Working a mixed greasy and charged helix on an ester cyclase: a step-by-step binder log

The target is an ester cyclase from Rhodospirillales, and the sequence below may be only one domain of it. The chemical problem is that the site is neither purely oily nor purely polar. One target helix offers L15, Y18 and F19 alongside the positive K12 and R16 and the negative D11. Nearby loops add F8, the negative E99 and the polar Q100. A binder has to cover the greasy patches while placing its charges sensibly.

Target sequence: MFYDKPIFDNDKQRLRLYFQSMSEQQIEANRLLVNRFYHELWNEHQFEIAEEIMTEDVTFHGALGKETKGITGLIDYIRKLHDTFPDFRISVEDLVAEEQKIAACLTYRGTHEAEIFGIEPQGQLAQFVGVGIFIVRADLITHVWELGDRLTLLQQLNEPEHDDSILDMDSPPTDTREKRVAEWDE

The binder is a 63-residue miniprotein that meets this site mainly through its second and third helices.

Starting binder sequence: SPYLERLERLLREAGDSQVELYEIDKEAVKVLDDMDAAGEPFSEESYAMLMRLAAMLERRRRQ

Here is the predicted structure of the unmutated complex.
Amino acid sequence: MFYDKPIFDNDKQRLRLYFQSMSEQQIEANRLLVNRFYHELWNEHQFEIAEEIMTEDVTFHGALGKETKGITGLIDYIRKLHDTFPDFRISVEDLVAEEQKIAACLTYRGTHEAEIFGIEPQGQLAQFVGVGIFIVRADLITHVWELGDRLTLLQQLNEPEHDDSILDMDSPPTDTREKRVAEWDE
Amino acid sequence: SPYLERLERLLREAGDSQVELYEIDKEAVKVLDDMDAAGEPFSEESYAMLMRLAAMLERRRRQ
């Protein structure tokens, strides 16, 4: 090959495109893994695909703070959430992907049908946003770290149909979602 | 040349199953871009090393 009379500038560009295209294919494969994780595993309950997309010892830190280890632990948690929110759905609003790491912007939705966090169900619709960070090695998900807006969720699960107490807060006019946490940080 | 040293390292890494293929792909592109930015001529030696690197990576991808 390299003994054929190459035009060096053309050969250099072909090699650059080769290596670059392989990197880009890895990024697209990673996007597929994350989409399968949410669509096929979480939303469609296709638990048989778990070994196709993640390692046996996968680590998971869920949007609600639950940690699991291994495929079995994750699947058990997914089932528990669907018992609590039978129509639970995770929407991928955006993905930012690199060759090893992927960030997902997420919306979680579900109807509250079983006790969670000590709160009895009243059939409330829960909807909150979150983020997921994925690590991929050897074409398999090895780590998932999610953070969800639990304050919004808890407010939705505890709010009566009409709650004038929220409208009458006397505290400074600050957004409670940006609450002051300095006491905890110190 | 520091670029030939970088390519030689990539050839060693291509034989190491602990090094992810995409890391080698990215560094190969970076070496080429760094050579261009520095005005370093693209030699027959660099070409041969990159062709061998590509062949090694193709063999690993088929495994």

Nothing here was measured: the structures are models, and every better-or-worse call rests on a computed estimate of the interface. Each step was tried on the parent, meaning the best predicted design so far, and a swap was kept only if it was predicted to beat that parent.

1. The first swap was Y47F, on helix 3 of the binder. Consequence of Y47F: predicted binding was about preserved, so the parent stayed as it was. Y47 had packed on the target's D11 and L15. F47 kept both and added Y3. The two side chains are both aromatic and similar in size, differing by one hydroxyl, which probably explains why so little changed.

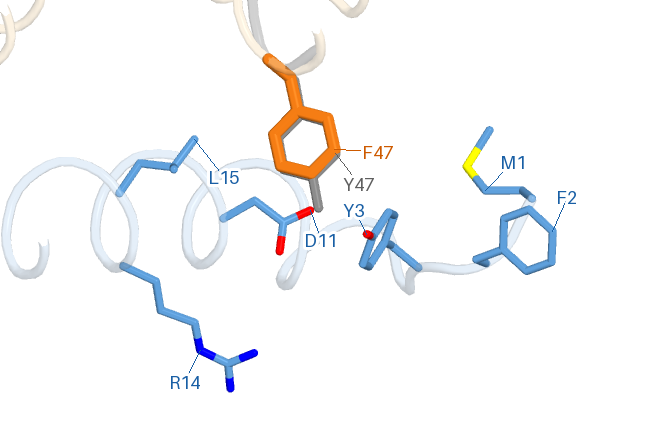
Y47F on the binder, with the old side chain in gray, the new one in orange and target residues including Y3, D11 and L15 in blue. In every panel, a dashed line is a polar contact in that particular model; the text goes by what most predictions agree on, which may be fewer bonds.

2. Next, a single change was made at the start of helix 2: Y22A. The predicted outcome for binding was an improvement, and A22 was carried forward. Y22 had packed on the target's Q26, E99 and Q100; the much smaller A22 kept Q26 and E99 but let go of Q100. In the new model, the binder's D25 also packed on S23, and its E23 sat near E99, a pairing of like charges. Perhaps the bulky ring was not needed at this polar edge, though the contacts alone don't prove it.

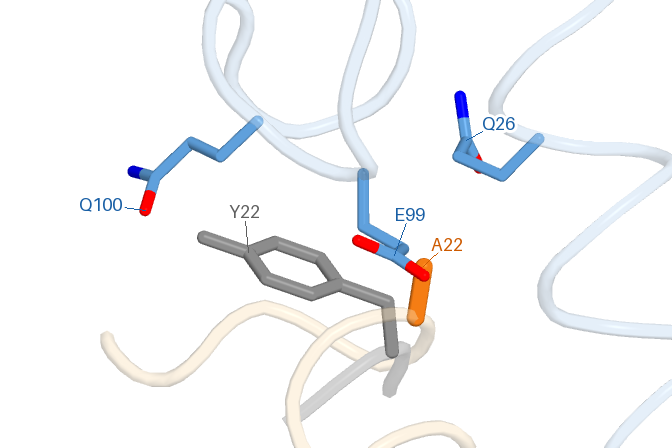
Y22A on the binder, beside target residues Q26, E99 and Q100.

3. Two neighbors on helix 2 were then swapped together, E23Y and K26Y. The binding outlook was strongly negative, with a large predicted loss, and the parent was kept. K26 had packed on the target's E99 and formed a salt bridge with it; Y26 still packed there but had no charge to offer. E23 had touched Q100 while sitting close to the like-charged E99, and Y23 made no steady contact. Losing the salt bridge is a plausible contributor, but the two swaps can't be separated.

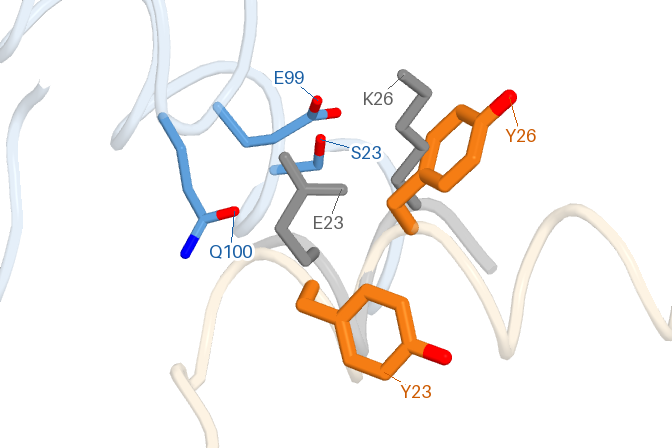
E23Y and K26Y on the binder, near target residues S23, E99 and Q100.

4. This step paired D36Q on helix 2 with L50T on helix 3. Logged against the parent, the pair was predicted to be better, and both swaps were carried forward. D36 had held a salt bridge with the target's K12, which Q36 hardly reached. T50 still packed on L15 and F19, as L50 had. The binder's L32 also shifted, gaining F19 and losing K12. On paper a salt bridge disappeared, so the contacts don't explain the gain, and neither swap can claim it.

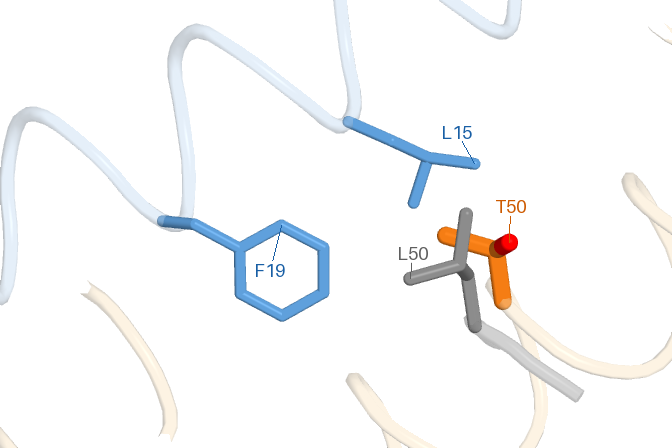
L50T on the binder, against target residues L15 and F19.

5. Helix 2 was changed at two places, D25R and L32M. Scoring the pair suggested much poorer binding to the target, so the parent stood. D25 had packed on the target's F19, M22 and S23, and L32 on R16 and F19. The model could not place the changed binder with any confidence, so there are no new contacts to compare. D25R does reverse a charge, but whether that caused the loss can't be read from this result.

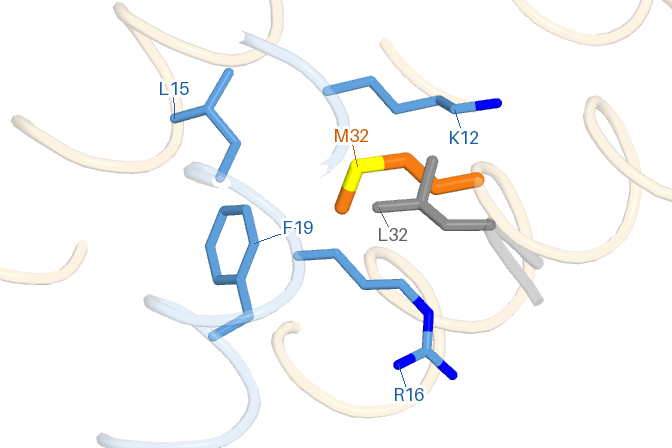
L32M on the binder, near target residues K12, L15, R16 and F19.

6. A28P in helix 2 came together with E44D in helix 3. Basically, the pair pushed predicted binding sharply downward, and the parent was retained. A28 had packed on the target's F19 and E44 on F8. Again the model gave no trustworthy placement for the new version. Proline commonly disrupts a helix, so A28P is a reasonable suspect, while E44D only shortens an acidic side chain. That remains an inference, since the two were never tested apart.

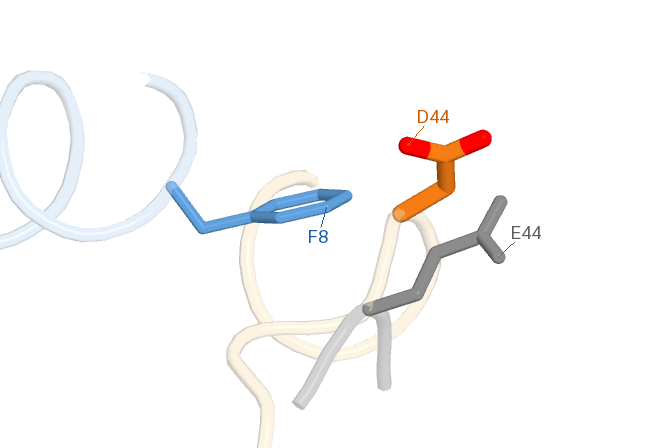
E44D on the binder, next to target residue F8.

7. The swap here was E58Y, alone, on helix 3. Its consequence was roughly preserved binding, as predicted, and the parent did not change. E58 had hydrogen-bonded to the target's Y18. Y58 made only marginal contact with it, and the binder's R61 lost its own hydrogen bond to Y18. With two hydrogen bonds gone and no clear replacement, the contacts don't say why the prediction held level.

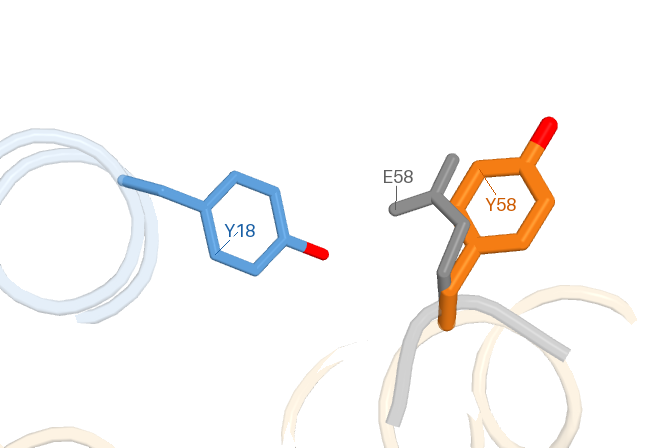
E58Y on the binder, facing target residue Y18.

8. Three changes were made to the binder at once: E23R, Q36Y and E44R. The predicted outcome was a steep decline, and none was kept. R44 looked good locally, still packing on the target's F8 and adding a salt bridge with D4. R23 only grazed Q100, and Y36 touched K12 no more firmly than Q36 had. An attractive new salt bridge evidently did not rescue the set, but the contacts don't identify the culprit.

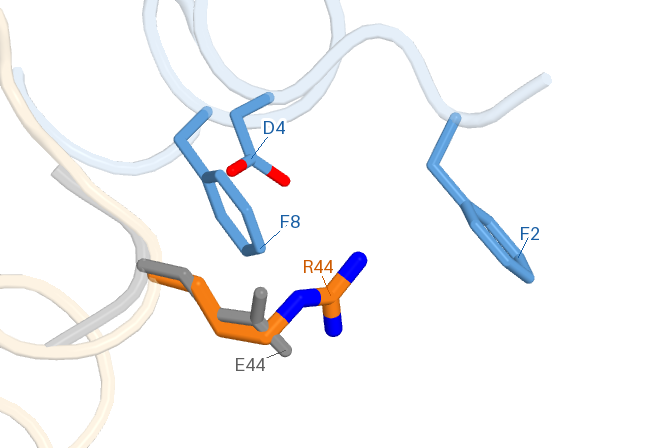
E44R on the binder, near target residues F2, D4 and F8.

9. Another trio followed: D25L on helix 2, with E44I and E58M on helix 3. The binding outlook was strongly negative, and the parent remained in place. L25 packed on the target's F19, M22 and S23 just as D25 had, and I44 still covered F8. M58 packed on Y18 but gave up the hydrogen bond, while the binder's K26 lost its packing on E99. All three swaps replaced acids with greasy side chains, which may suit a partly polar surface poorly.

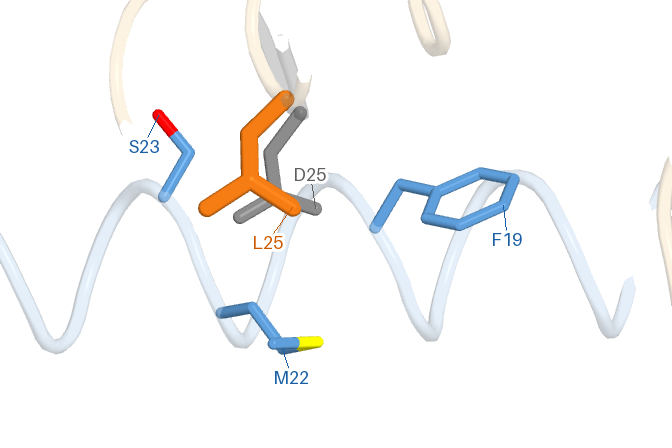
D25L on the binder, against target residues F19, M22 and S23.

10. Q36E on helix 2 was combined with A54L on helix 3. Logged against the parent, the pair was predicted to be worse, so it was dropped. E36 formed a salt bridge with the target's K12, where Q36 had barely made contact. A54 had packed on Y18 and F19, whereas L54 kept only Y18. The larger leucine may fit less well in that spot, but the pairing leaves this unproven.

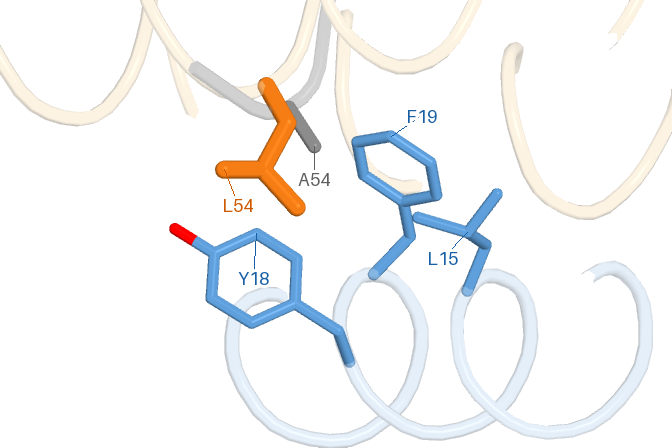
A54L on the binder, near target residues L15, Y18 and F19.

11. F42M, in the loop before helix 3, was tried alone. Scoring it suggested poorer binding to the target, and F42 stayed. M42 still packed on the target's F8 and K12, and its backbone gained a hydrogen bond to D9. The binder's E40 also gained a backbone hydrogen bond to K12. The contact list therefore looks no poorer; the likeliest loss is the aromatic ring itself, which can stack against F8 in ways methionine can't.

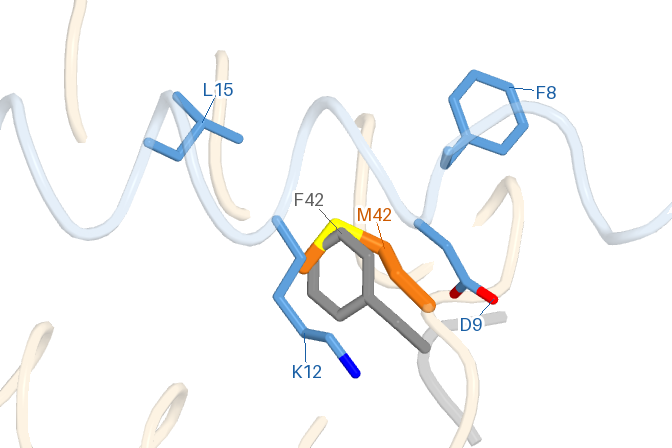
F42M on the binder, beside target residues F8, D9, K12 and L15.

12. Three swaps arrived together: L21P near the start of helix 2, Q36D further along it and Y47L on helix 3. Basically, the set pushed predicted binding upward, and all three were carried forward. D36 restored the salt bridge with the target's K12, and the binder's L32 packed on K12 again. L47 kept F8 and D11 but lost L15. Position 21 had no steady target contact before or after. The regained charge pairing is a sensible partial reason, though the set can't be split.

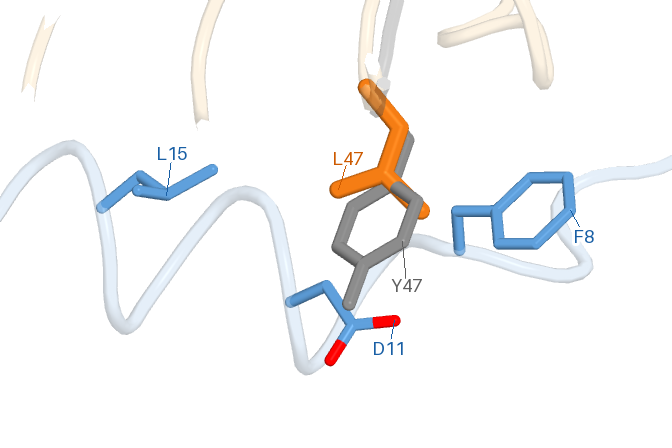
Y47L on the binder, near target residues F8, D11 and L15.

13. The next trio was D25I and K26H on helix 2 with M51L on helix 3. The consequence was much weaker predicted binding, and the parent was kept. I25 packed on the target's F19 and S23 as D25 had, and added M22. L51 kept its packing on L15. H26, however, hardly met E99, where K26 had both packed and formed a salt bridge. Losing that charge pairing probably hurt, with the other two swaps' shares unknown.

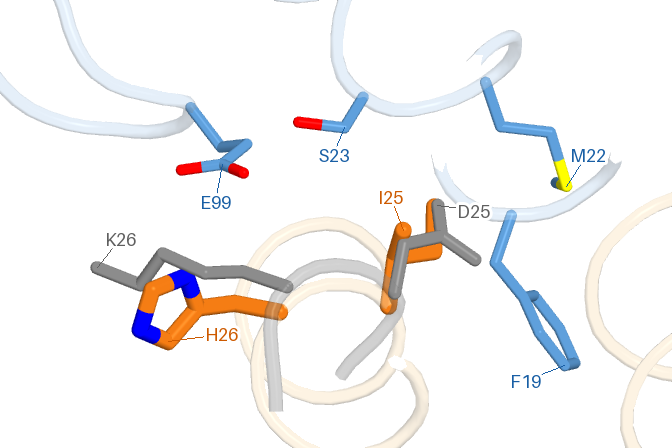
D25I and K26H on the binder, around target residues F19, M22, S23 and E99.

14. E20Q, in the loop leading into helix 2, was changed along with K26Y. The predicted outcome for binding was a decline, and both were dropped. E20 had made a salt bridge with the target's R137, packed on R137 and Q100, and hydrogen-bonded to the backbone of A138. Q20 kept that hydrogen bond and the R137 packing only. Y26 again packed on E99 without a salt bridge. Two charge pairings vanished together, a likely reason for the loss.

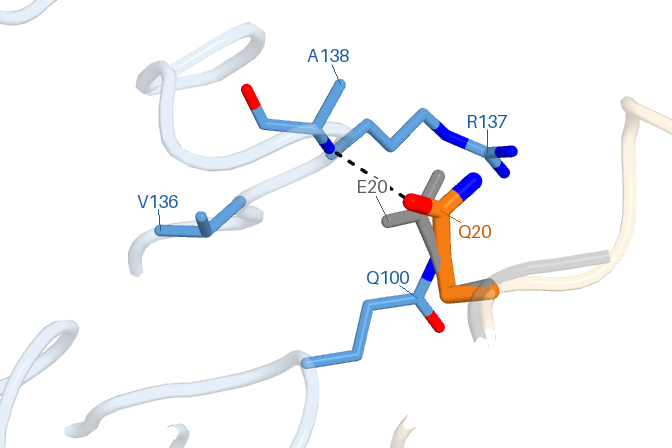
E20Q on the binder, near target residues Q100, V136, R137 and A138.

15. E23A on helix 2 was paired with L57Y on helix 3. The binding outlook was strongly negative, and the parent stood. A23 only skimmed the target's E99 and Q100. L57 had packed on F19, while Y57 merely brushed Y18. The lost greasy contact with F19 may matter most, but the swaps were not separated.

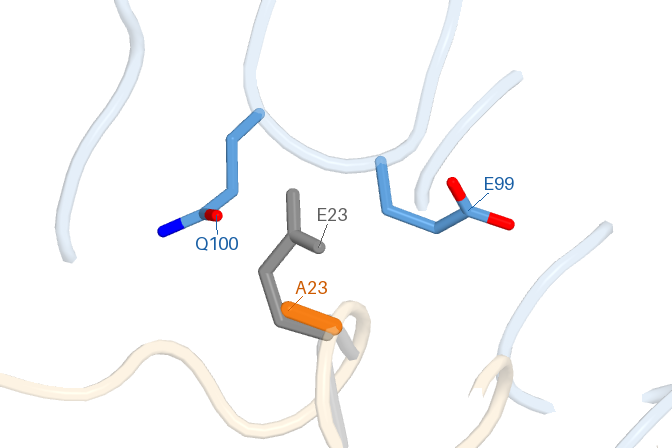
E23A on the binder, beside target residues E99 and Q100.

The best design overall was therefore the parent left by step 12. It differs from the start by L21P, Y22A, Y47L and L50T, with D36 back to its original identity. It was predicted to be far better than the starting binder, and its modelled interface is confident.

Final binder sequence: SPYLERLERLLREAGDSQVEPAEIDKEAVKVLDDMDAAGEPFSEESLAMTMRLAAMLERRRRQ

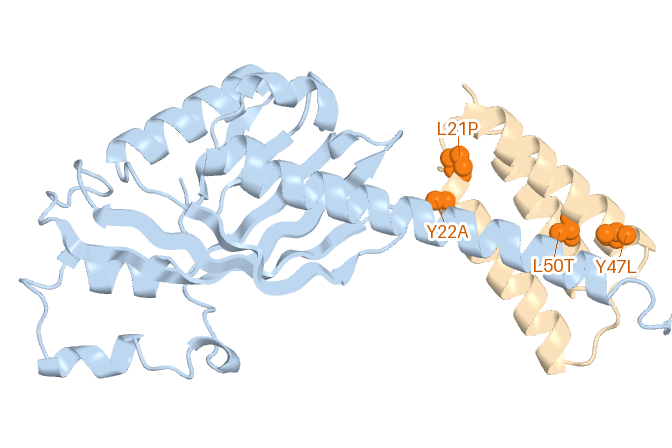
The whole final complex, with the target in pale blue, the binder in pale orange and the side chains that differ from the start shown as orange spheres.

What does this target want from a binder? The predictions favor a greasy core with well-matched charges around it. L32, L53, A54 and L57 cover the target's F19, with L32 also reaching K12 and R16. M51 and T50 pack on L15, and T50 shows that a smaller, more polar side chain was tolerated there. F42 should stay aromatic: methionine, tested alone, was predicted to be worse. Position 47 is more forgiving, since phenylalanine was neutral and leucine sat in an improved set.

Around that core, charge deserves respect. K26 pairs with E99, and every set that replaced it was predicted to be worse. E20 pairs with R137, and D33 with R16. D36 pairs with K12, but the evidence there is mixed, because glutamine also appeared in an improved pair. E23 sits awkwardly near E99, yet tyrosine, arginine and alanine there all came in sets with large predicted losses. D25 and E44 look similarly hard to replace, though neither was tested alone. At position 22, small beat bulky in a clean single swap.

Avoid trading away the charge on K26, placing proline at position 28, or judging a swap by one attractive new contact. Several sets that kept or gained contacts were still predicted to lose.